The target is a peptidyl-prolyl cis-trans isomerase from an unclassified Candidatus Saccharibacteria.

Target sequence: MPEFTPVGDVSELQATDKTVGDGQTAAENSNVIVQYIGALASNGIIFDTSLDTDQPAAFNLNEVIPGFRQGIIGMKVGGTRQILIPSDLGYGEQGTTGIPPNSDLVFTVSLLNVSN

Starting nanobody, numbered sequentially along the chain: QVQLVESGGGLVQAGGSLRLSCAASGITSKNLAIGWYRQAPGKERELVAGISMNSERKYYADSVKGRFTISRDNAKNTVYLQMNSLKPEDTAVYYCAANFVLKPGYQYWGQGTQVTVSS

Predicted structure:
């Protein structure tokens, strides 16, 4: 994962703006269009990215993992944010394809559009 | 609704090979990932391998790495698990499961297919 140094345990959600946007603000129930890179926080191995297809991804923030939702709320269109997600706000003990149980996650998210 | 149907299980001697298939229907988005889980009697279900339907990203559990290969045929919406060098400890019911990207947990499960490896 570019510009990311693997970290140890992630105890709480952390969001760091690389660029602050000046457009519409994402809220809890927003539909968003993003470019993202998702990786394991412990080793930086990418498990999913919208860049593989060079097509932005659309999400309803009510339907995604809590850490992704919470990390995007408050972003403005045109912004880019790095989000560290503790496993209990991600996939927890269950995990999923490409994400082992109890994995902390990191995302880099560029917010392209917001609608409600 | 996404529906998953597994096939290809059976009885095989140790050292042998099997190819499992997971046929998916009802797909309305390519933001889907498909995983193979297995569950042996008295054990918890474990993720064995997974693949994204819109990229080439693959996952393998350490216990099967180098022996199992996951692949897909997007024209048929089918994911394959090629299982080589099978061991008695690979004996389990194998389940196909699917999730949409970034959604909590797996949303869809197949019925399972039995794999039995005799010594």
């Amino acid at each position: 994962m570019p510009e990311f140094t693997p970290v140890g345990d992630v105890s709480e959600l952390q969001a760091t703006d690389k660029t602050v946007g000046d457009g519409q603000t994402a809220a809890e129930n927003s539909n968003v269009i993003v470019q993202y890179i998702g990786a394991l926080a412990s080793n930086g191995i990418i498990f999913d990215t919208s860049l593989d297809t060079d097509q932005p991804a659309a999400f309803n923030l009510n339907e995604v993992i809590p850490g992704f939702r919470q990390g995007i709320i408050g972003m403005k269109v045109g912004g880019t944010r790095q989000i560290l997600i503790p496993s209990d706000l991600g996939y927890g003990e269950q995990g999923t394809t490409g994400i082992p149980p109890n994995s902390d996650l990191v995302f880099t998210v560029s917010l392209l559009n917001v609608s409600n | 609704q996404v529906q998953l149907v597994e096939s290809g299980g059976g009885l095989v001697q140790a050292g042998g090979s099997l190819r499992l298939s997971c046929a998916a229907s009802g797909i309305t988005s390519k933001n889907l990932a498909i995983g193979w889980y297995r569950q042996a009697p008295g054990k918890e279900r474990e993720l064995v391998a997974g693949i994204s339907m819109n990229s080439e990203r693959k996952y393998y559990a350490d216990s099967v790495k180098g022996r199992f290969t996951i692949s897909r045929d997007n024209a048929k919406n089918t994911v394959y698990l090629q299982m080589n060098s099978l061991k008695p400890e690979d004996t389990a019911v194998y389940y196909c499961a699917a999730n949409f990207v970034l959604k909590p947990g797996y949303q869809y499960w197949g019925q399972g297919t039995q794999v039995t490896v005799s010594s």

The structures and binding effects described here are a computer model's best guesses, and none has been measured.

The first round puts histidine in place of the nanobody's Asn31, in CDR1. The variant looks like neither a better nor a worse binder in the prediction. Asparagine has no consistent partner, and although the histidine ring reaches the target's Ala57, that seems to add little. The starting design remains the template, the sequence on which the next round builds.

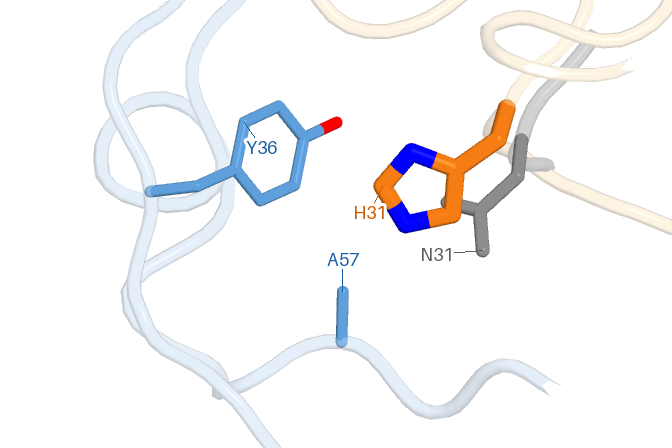
Histidine in place of Asn31 near the target's Tyr36 and Ala57, with the old side chain gray, the new one orange and target residues blue. Here and below, any dashes link polar atoms that lie close in one sampled model; the discussion ignores those that don't recur across predictions.

Next come valine in place of Leu32, tyrosine in place of Arg57 and glutamate in place of Pro104. Predicted recognition of the target is about equal to the template's. Tyr57, in CDR2, trades a salt bridge with the target's Asp52 for a broad, largely nonpolar patch around Ile45 and Phe47. Glu104, in CDR3, pairs with the target's Arg69, while position 32 makes no regular contact either way. Gains and losses may cancel, and nothing is kept.

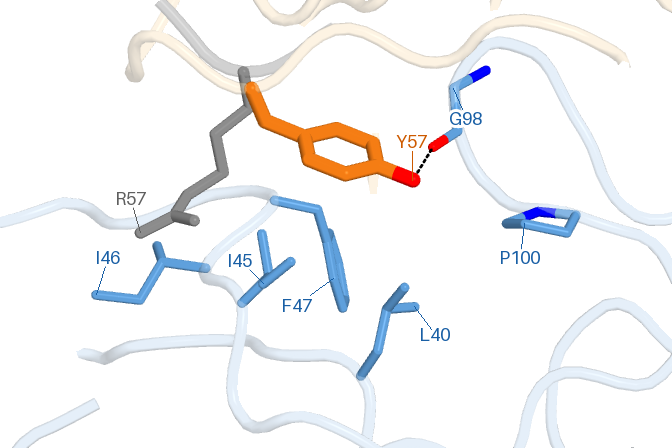
Tyrosine in place of Arg57 near the target's Ile45, Phe47 and Gly98, with the old binder laid onto the new pose.

With glutamine in place of Ile34, aspartate in place of Gly35 and valine in place of Ile51, the nanobody is predicted to bind about as tightly. The tie is doubtful, because the model cannot place this variant reliably. All three original residues only graze the target's Thr97, and the template stands.

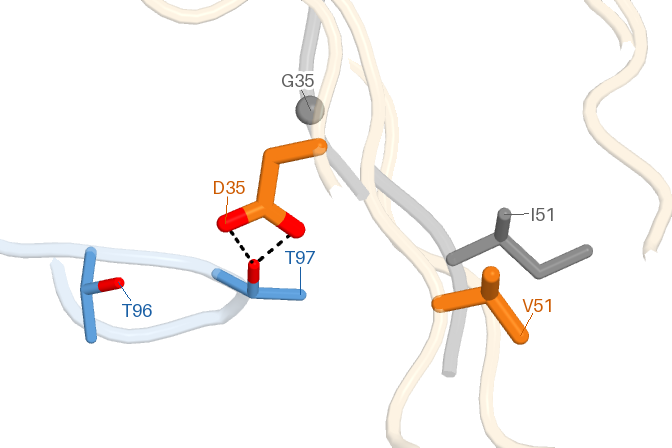
Aspartate in place of Gly35 and valine in place of Ile51, with the target's Thr96 and Thr97.

A CDR3 variant has glycine in place of Leu102, phenylalanine in place of Lys103 and tryptophan in place of Tyr106. Modelled with the target, it is seemingly a weaker binder, with no dependable pose. In the template, Leu102 sits in a hydrophobic pocket formed by the target's Tyr36, Phe59, Ile65, Phe68 and Phe107. Glycine would leave it empty, a plausible cost, though Lys103's salt bridge to the target's Glu63 goes too.

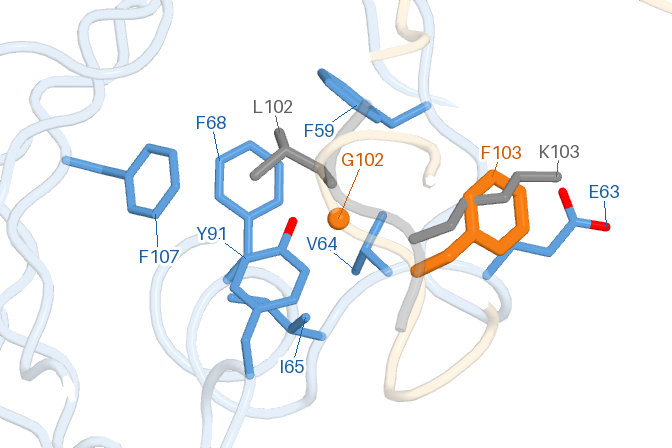
Glycine in place of Leu102 and phenylalanine in place of Lys103, with the target's Phe59, Glu63, Ile65 and Phe68.

Leucine in place of Gly50, together with phenylalanine in place of Leu102, gives what looks like a worse binder in the model. Its position on the target is again uncertain. Phenylalanine may be too bulky for the pocket, or leucine may crowd the spot where Gly50 skims the target's Thr97.

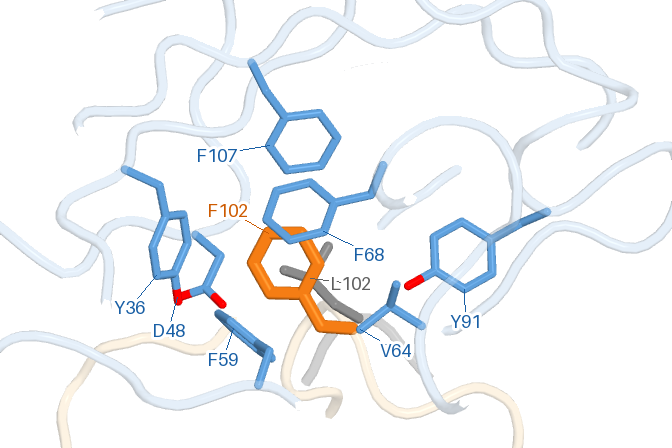
Phenylalanine in place of Leu102 among the target's Tyr36, Phe59, Phe68 and Phe107.

The next round tries serine in place of Gly35, lysine in place of Arg57 and leucine in place of Pro104. Computed recognition is poorer than in the template. Arg57 had paired with the target's Asp52 and Pro104 had rested against its Val64 and Ile65, but without a trustworthy pose there is no telling what takes over.

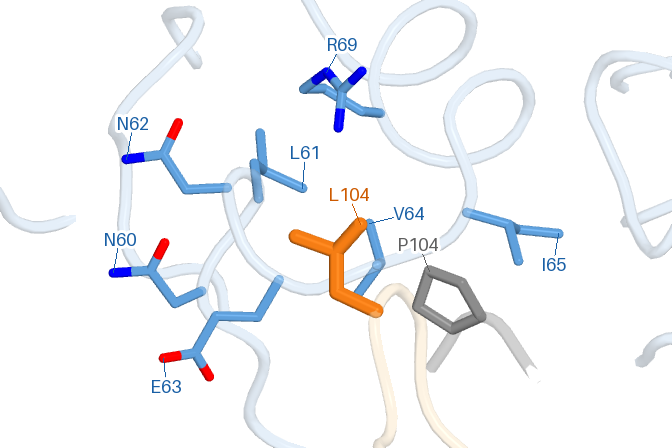
Leucine in place of Pro104 near the target's Val64 and Ile65, with the variant laid onto the earlier design's pose.

With histidine in place of Asn31, tyrosine in place of Arg57 and arginine in place of Lys103, the nanobody is predicted to bind more tightly. The pose shifts, and His31 now hydrogen-bonds to the target's Tyr36, Asp48 and Thr49 backbone. Tyr57 covers the target's Leu40, Ile45, Phe47 and Gly98, while Arg103 leaves Glu63 for the backbone of Ala58 and the ring of Phe59. His31 and Tyr57 have each appeared in a tie, so the benefit may depend on the combination. This becomes the template.

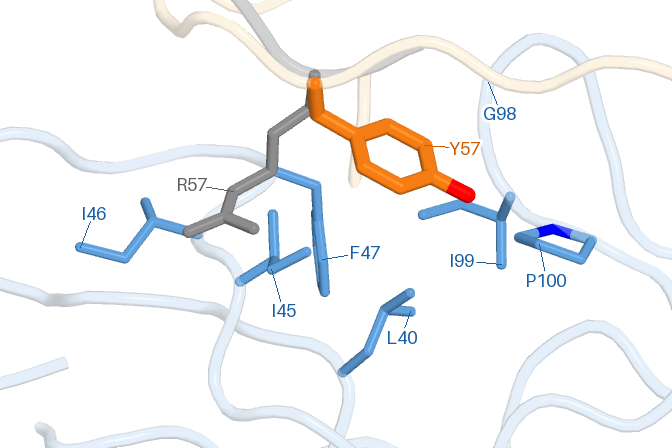
Tyrosine in place of Arg57 near the target's Leu40, Ile45, Phe47 and Gly98, with the old binder laid onto the new pose.

The following variant carries leucine in place of Ala33, aspartate in place of Gly50 and lysine in place of Tyr106. It is seemingly a weaker binder when modelled, and settles into no reliable pose. Aspartate may be an awkward charge so near the target's Gly98, and Tyr106 had been hydrogen-bonding to the target's Glu63, but the cause stays unresolved.

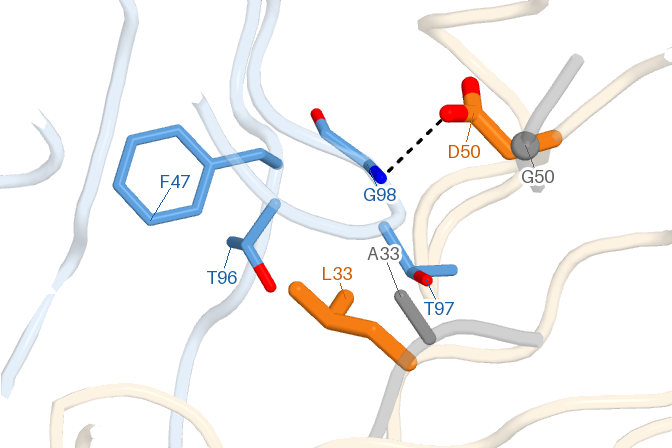
Leucine in place of Ala33 and aspartate in place of Gly50, with the target's Phe47, Thr97 and Gly98.

Leucine in place of Ala33 is then paired with glutamate in place of Pro104. This variant looks like a far better binder in the prediction. Leu33 keeps alanine's contact with the target's Thr97 and extends to Ile99. Glu104 forms a salt bridge with the target's Arg69 and a backbone hydrogen bond with Glu63; unlike proline, it has a backbone NH to offer. Either substitution could be driving the gain, and both join the template.

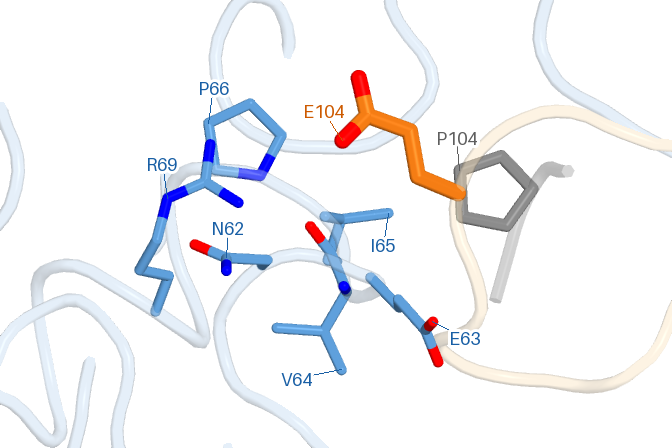
Glutamate in place of Pro104 beside the target's Glu63, Val64 and Arg69.

Arginine in place of Tyr57, on its own, restores the starting residue. Predicted recognition is far poorer than in the template. The salt bridge to the target's Asp52 returns, but contact with Ile45, Phe47, Gly98 and Ile99 disappears, along with a hydrogen bond to the Gly98 backbone. In this pose, covering nonpolar surface is apparently worth much more than the charge pair, so tyrosine stays.

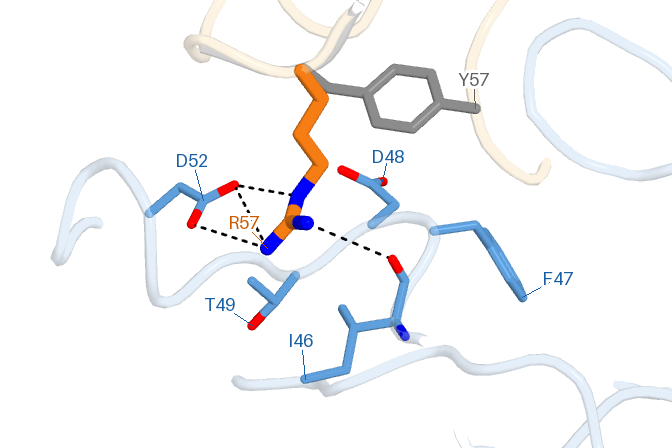
Arginine in place of Tyr57 near the target's Ile46, Phe47 and Asp52, with the old binder laid onto the new pose.

With valine in place of Tyr57 and isoleucine in place of Leu102, the nanobody is expected to bind far less tightly. Valine still meets the target's Ile45 and Phe47 but loses the hydrogen bond to Gly98. Isoleucine keeps the backbone bonds and most pocket contacts, leaning on the target's Val64 instead of Ile65. Hydrophobic character alone seems insufficient, though the loss could come from either position.

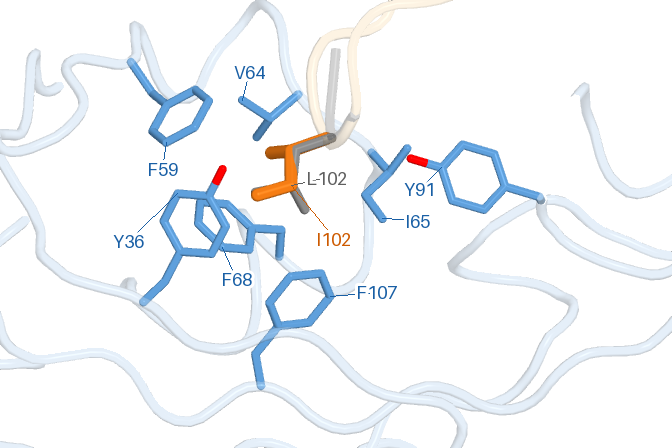
Isoleucine in place of Leu102 among the target's Tyr36, Phe59, Val64, Ile65 and Phe68.

Valine in place of Ser55, in CDR2, is modelled next and is seemingly a stronger binder. Serine only brushes the target's Ile46 and Phe47, whereas valine settles against Phe47 and Asp48, probably burying more of the aromatic ring. Elsewhere, the nanobody's Lys30 gains a salt bridge with the target's Asp52, and its Asn99 gains hydrogen bonds to Thr97. Val55 enters the template.

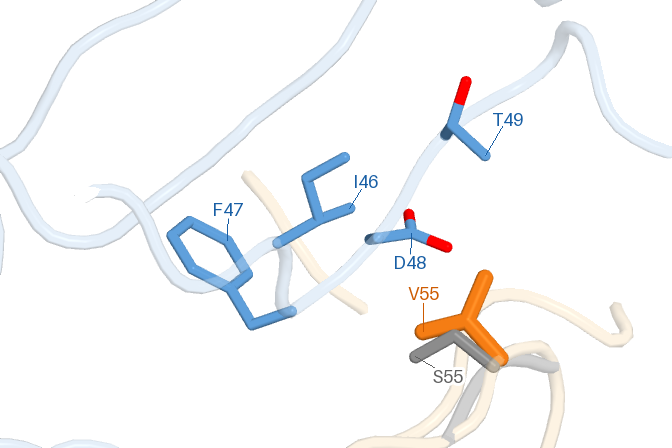
Valine in place of Ser55 beside the target's Ile46, Phe47 and Asp48.

Another round brings histidine in place of Lys30, histidine in place of Ala98 and leucine in place of Val101. In the model, this looks like a far worse binder. His30 loses lysine's links to the target's Asp52 and Thr53, as might be expected of a shorter, mostly neutral side chain. His98 remains marginal and Leu101 meets the target's Phe47 and Asp48 just as valine did. Their bulk may still matter, since the nanobody's Asn99, between them, loses hydrogen bonds to the target's Thr96 and Thr97.

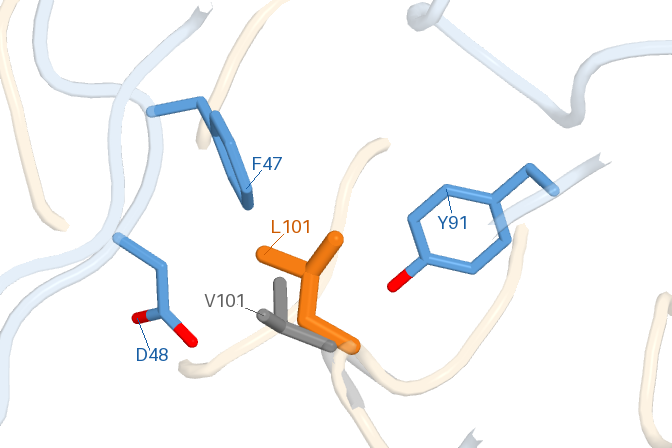
Leucine in place of Val101 near the target's Phe47, Asp48 and Tyr91.

With arginine in place of Lys30, leucine in place of Gly35 and alanine in place of Gly50, computed recognition is poorer. Arginine keeps the positive charge yet finds no lasting partner. Leu35 and Ala50 make only glancing contact, while the nanobody's Leu33 slips off the target's Thr97 and Ile99 and its Tyr37 loses a hydrogen bond to Thr97. Enlarging the glycines may disturb how that target loop sits.

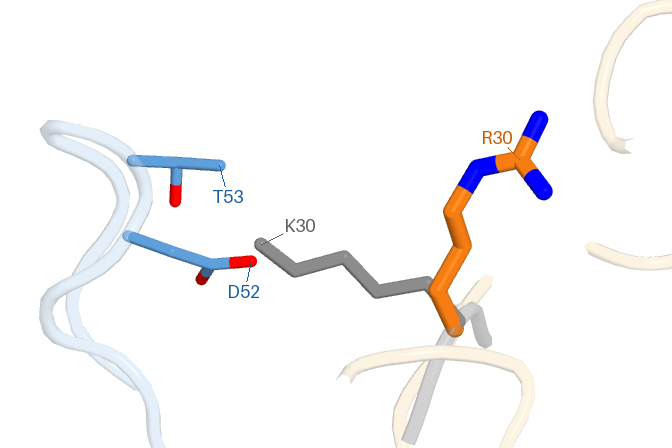
Arginine in place of Lys30, with the target's Asp52 and Thr53.

Given isoleucine in place of Leu33, phenylalanine in place of Tyr57 and lysine in place of Ala97, the nanobody is predicted to bind less tightly. Ile33 keeps leucine's partners. Phe57 covers much the same patch as tyrosine but, lacking a hydroxyl, drops the hydrogen bond to the target's Gly98. Lys97 adds little, and the nanobody's Gln107 loses its bonds to the target's Thr96 and Thr97. The missing polar contacts together could explain the decline.

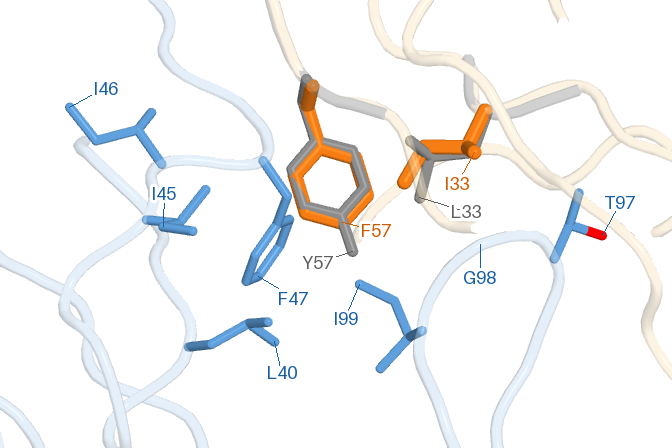
Phenylalanine in place of Tyr57 and isoleucine in place of Leu33, with the target's Ile45, Phe47, Thr97 and Gly98.

Serine in place of Gly35, now tried alone, is modelled as a far weaker binder. Serine actually gains contact with the target's Thr97 and a hydrogen bond to the Gly98 backbone, while the nanobody's Leu47 loses touch with Gly98. These changes hardly explain so large a drop. Glycine may allow a close fit that side chains disturb, although the uncertain tie with Asp35 in an earlier template leaves that open.

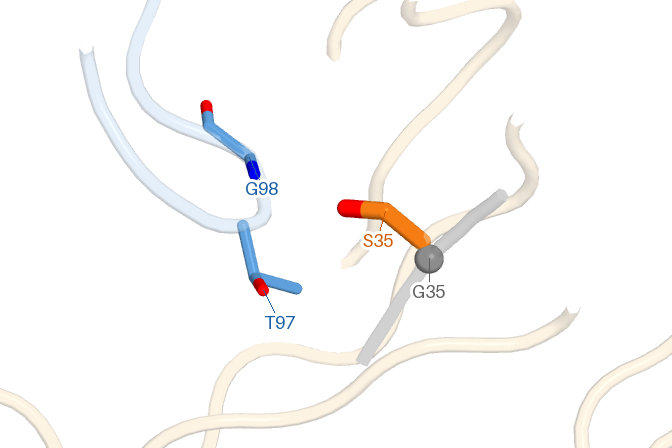
Serine in place of Gly35 beside the target's Thr97 and Gly98.

A further variant combines alanine in place of Gly50, arginine in place of Tyr57 and valine in place of Glu104. It looks like a far worse binder in the prediction. Arg57 retains only the target's Ile45, giving up Phe47 and Gly98. Ala50 meets the target's Thr97, and Val104 preserves the backbone bond to Glu63. Losing tyrosine is a likely contributor, given its effect alone, but the other substitutions may share the cost.

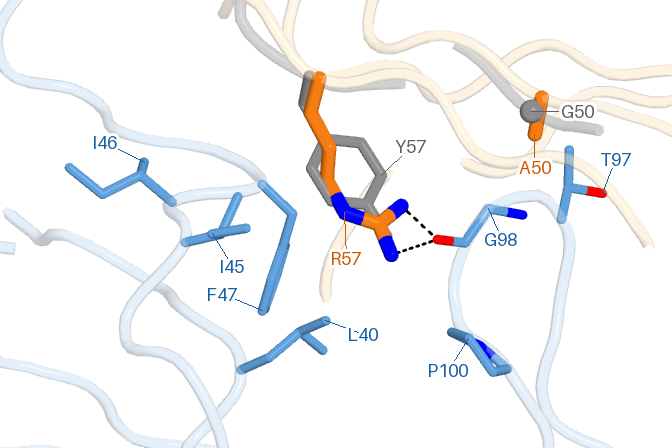
Arginine in place of Tyr57 and alanine in place of Gly50, with the target's Ile45, Phe47, Thr97 and Gly98.

The best design overall is the template that gained Val55. It differs from the start by His31, Leu33, Val55, Tyr57, Arg103 and Glu104, has a confidently modelled interface, and is predicted to bind far better.

Its sequence: QVQLVESGGGLVQAGGSLRLSCAASGITSKHLLIGWYRQAPGKERELVAGISMNVEYKYYADSVKGRFTISRDNAKNTVYLQMNSLKPEDTAVYYCAANFVLREGYQYWGQGTQVTVSS

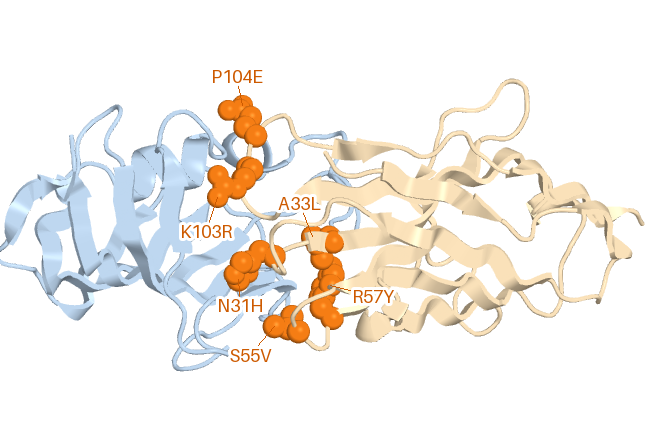
The whole final complex, with the target pale blue, the nanobody pale orange and side chains that differ from the start as orange spheres.

For this target, the predictions favor leucine at nanobody position 102, filling the aromatic pocket while its backbone bonds to the target's Ile65 and Tyr91. Every variant replacing it fares worse, though each has other changes too. Around the target's Phe47, they favor compact valines at 55 and 101 and tyrosine at 57, which can both cover nonpolar surface and hydrogen-bond to Gly98. Positions 55 and 57 have direct support from single substitutions.

The target's loop from Thr96 to Ile99 is best met, in these models, by leucine at 33, hydrogen bonding from the nanobody's Tyr37, Asn99 and Gln107, and room left by glycines at 35 and 50. The target's acidic Asp48 and Asp52 suit polar partners: His31 and Asn54 for the former, Lys30 for the latter. Glutamate is the favored residue at 104, though only its backbone bond to the target's Glu63 and its contact with Val64 persist in the final model, without the Arg69 salt bridge.

The predictions argue most clearly against arginine at 57 and serine at 35 once the improved pose is in place, and more tentatively against replacing Lys30, Gly50 or Leu102. They favor keeping the whole interface well seated over adding an isolated salt bridge or hydrogen bond.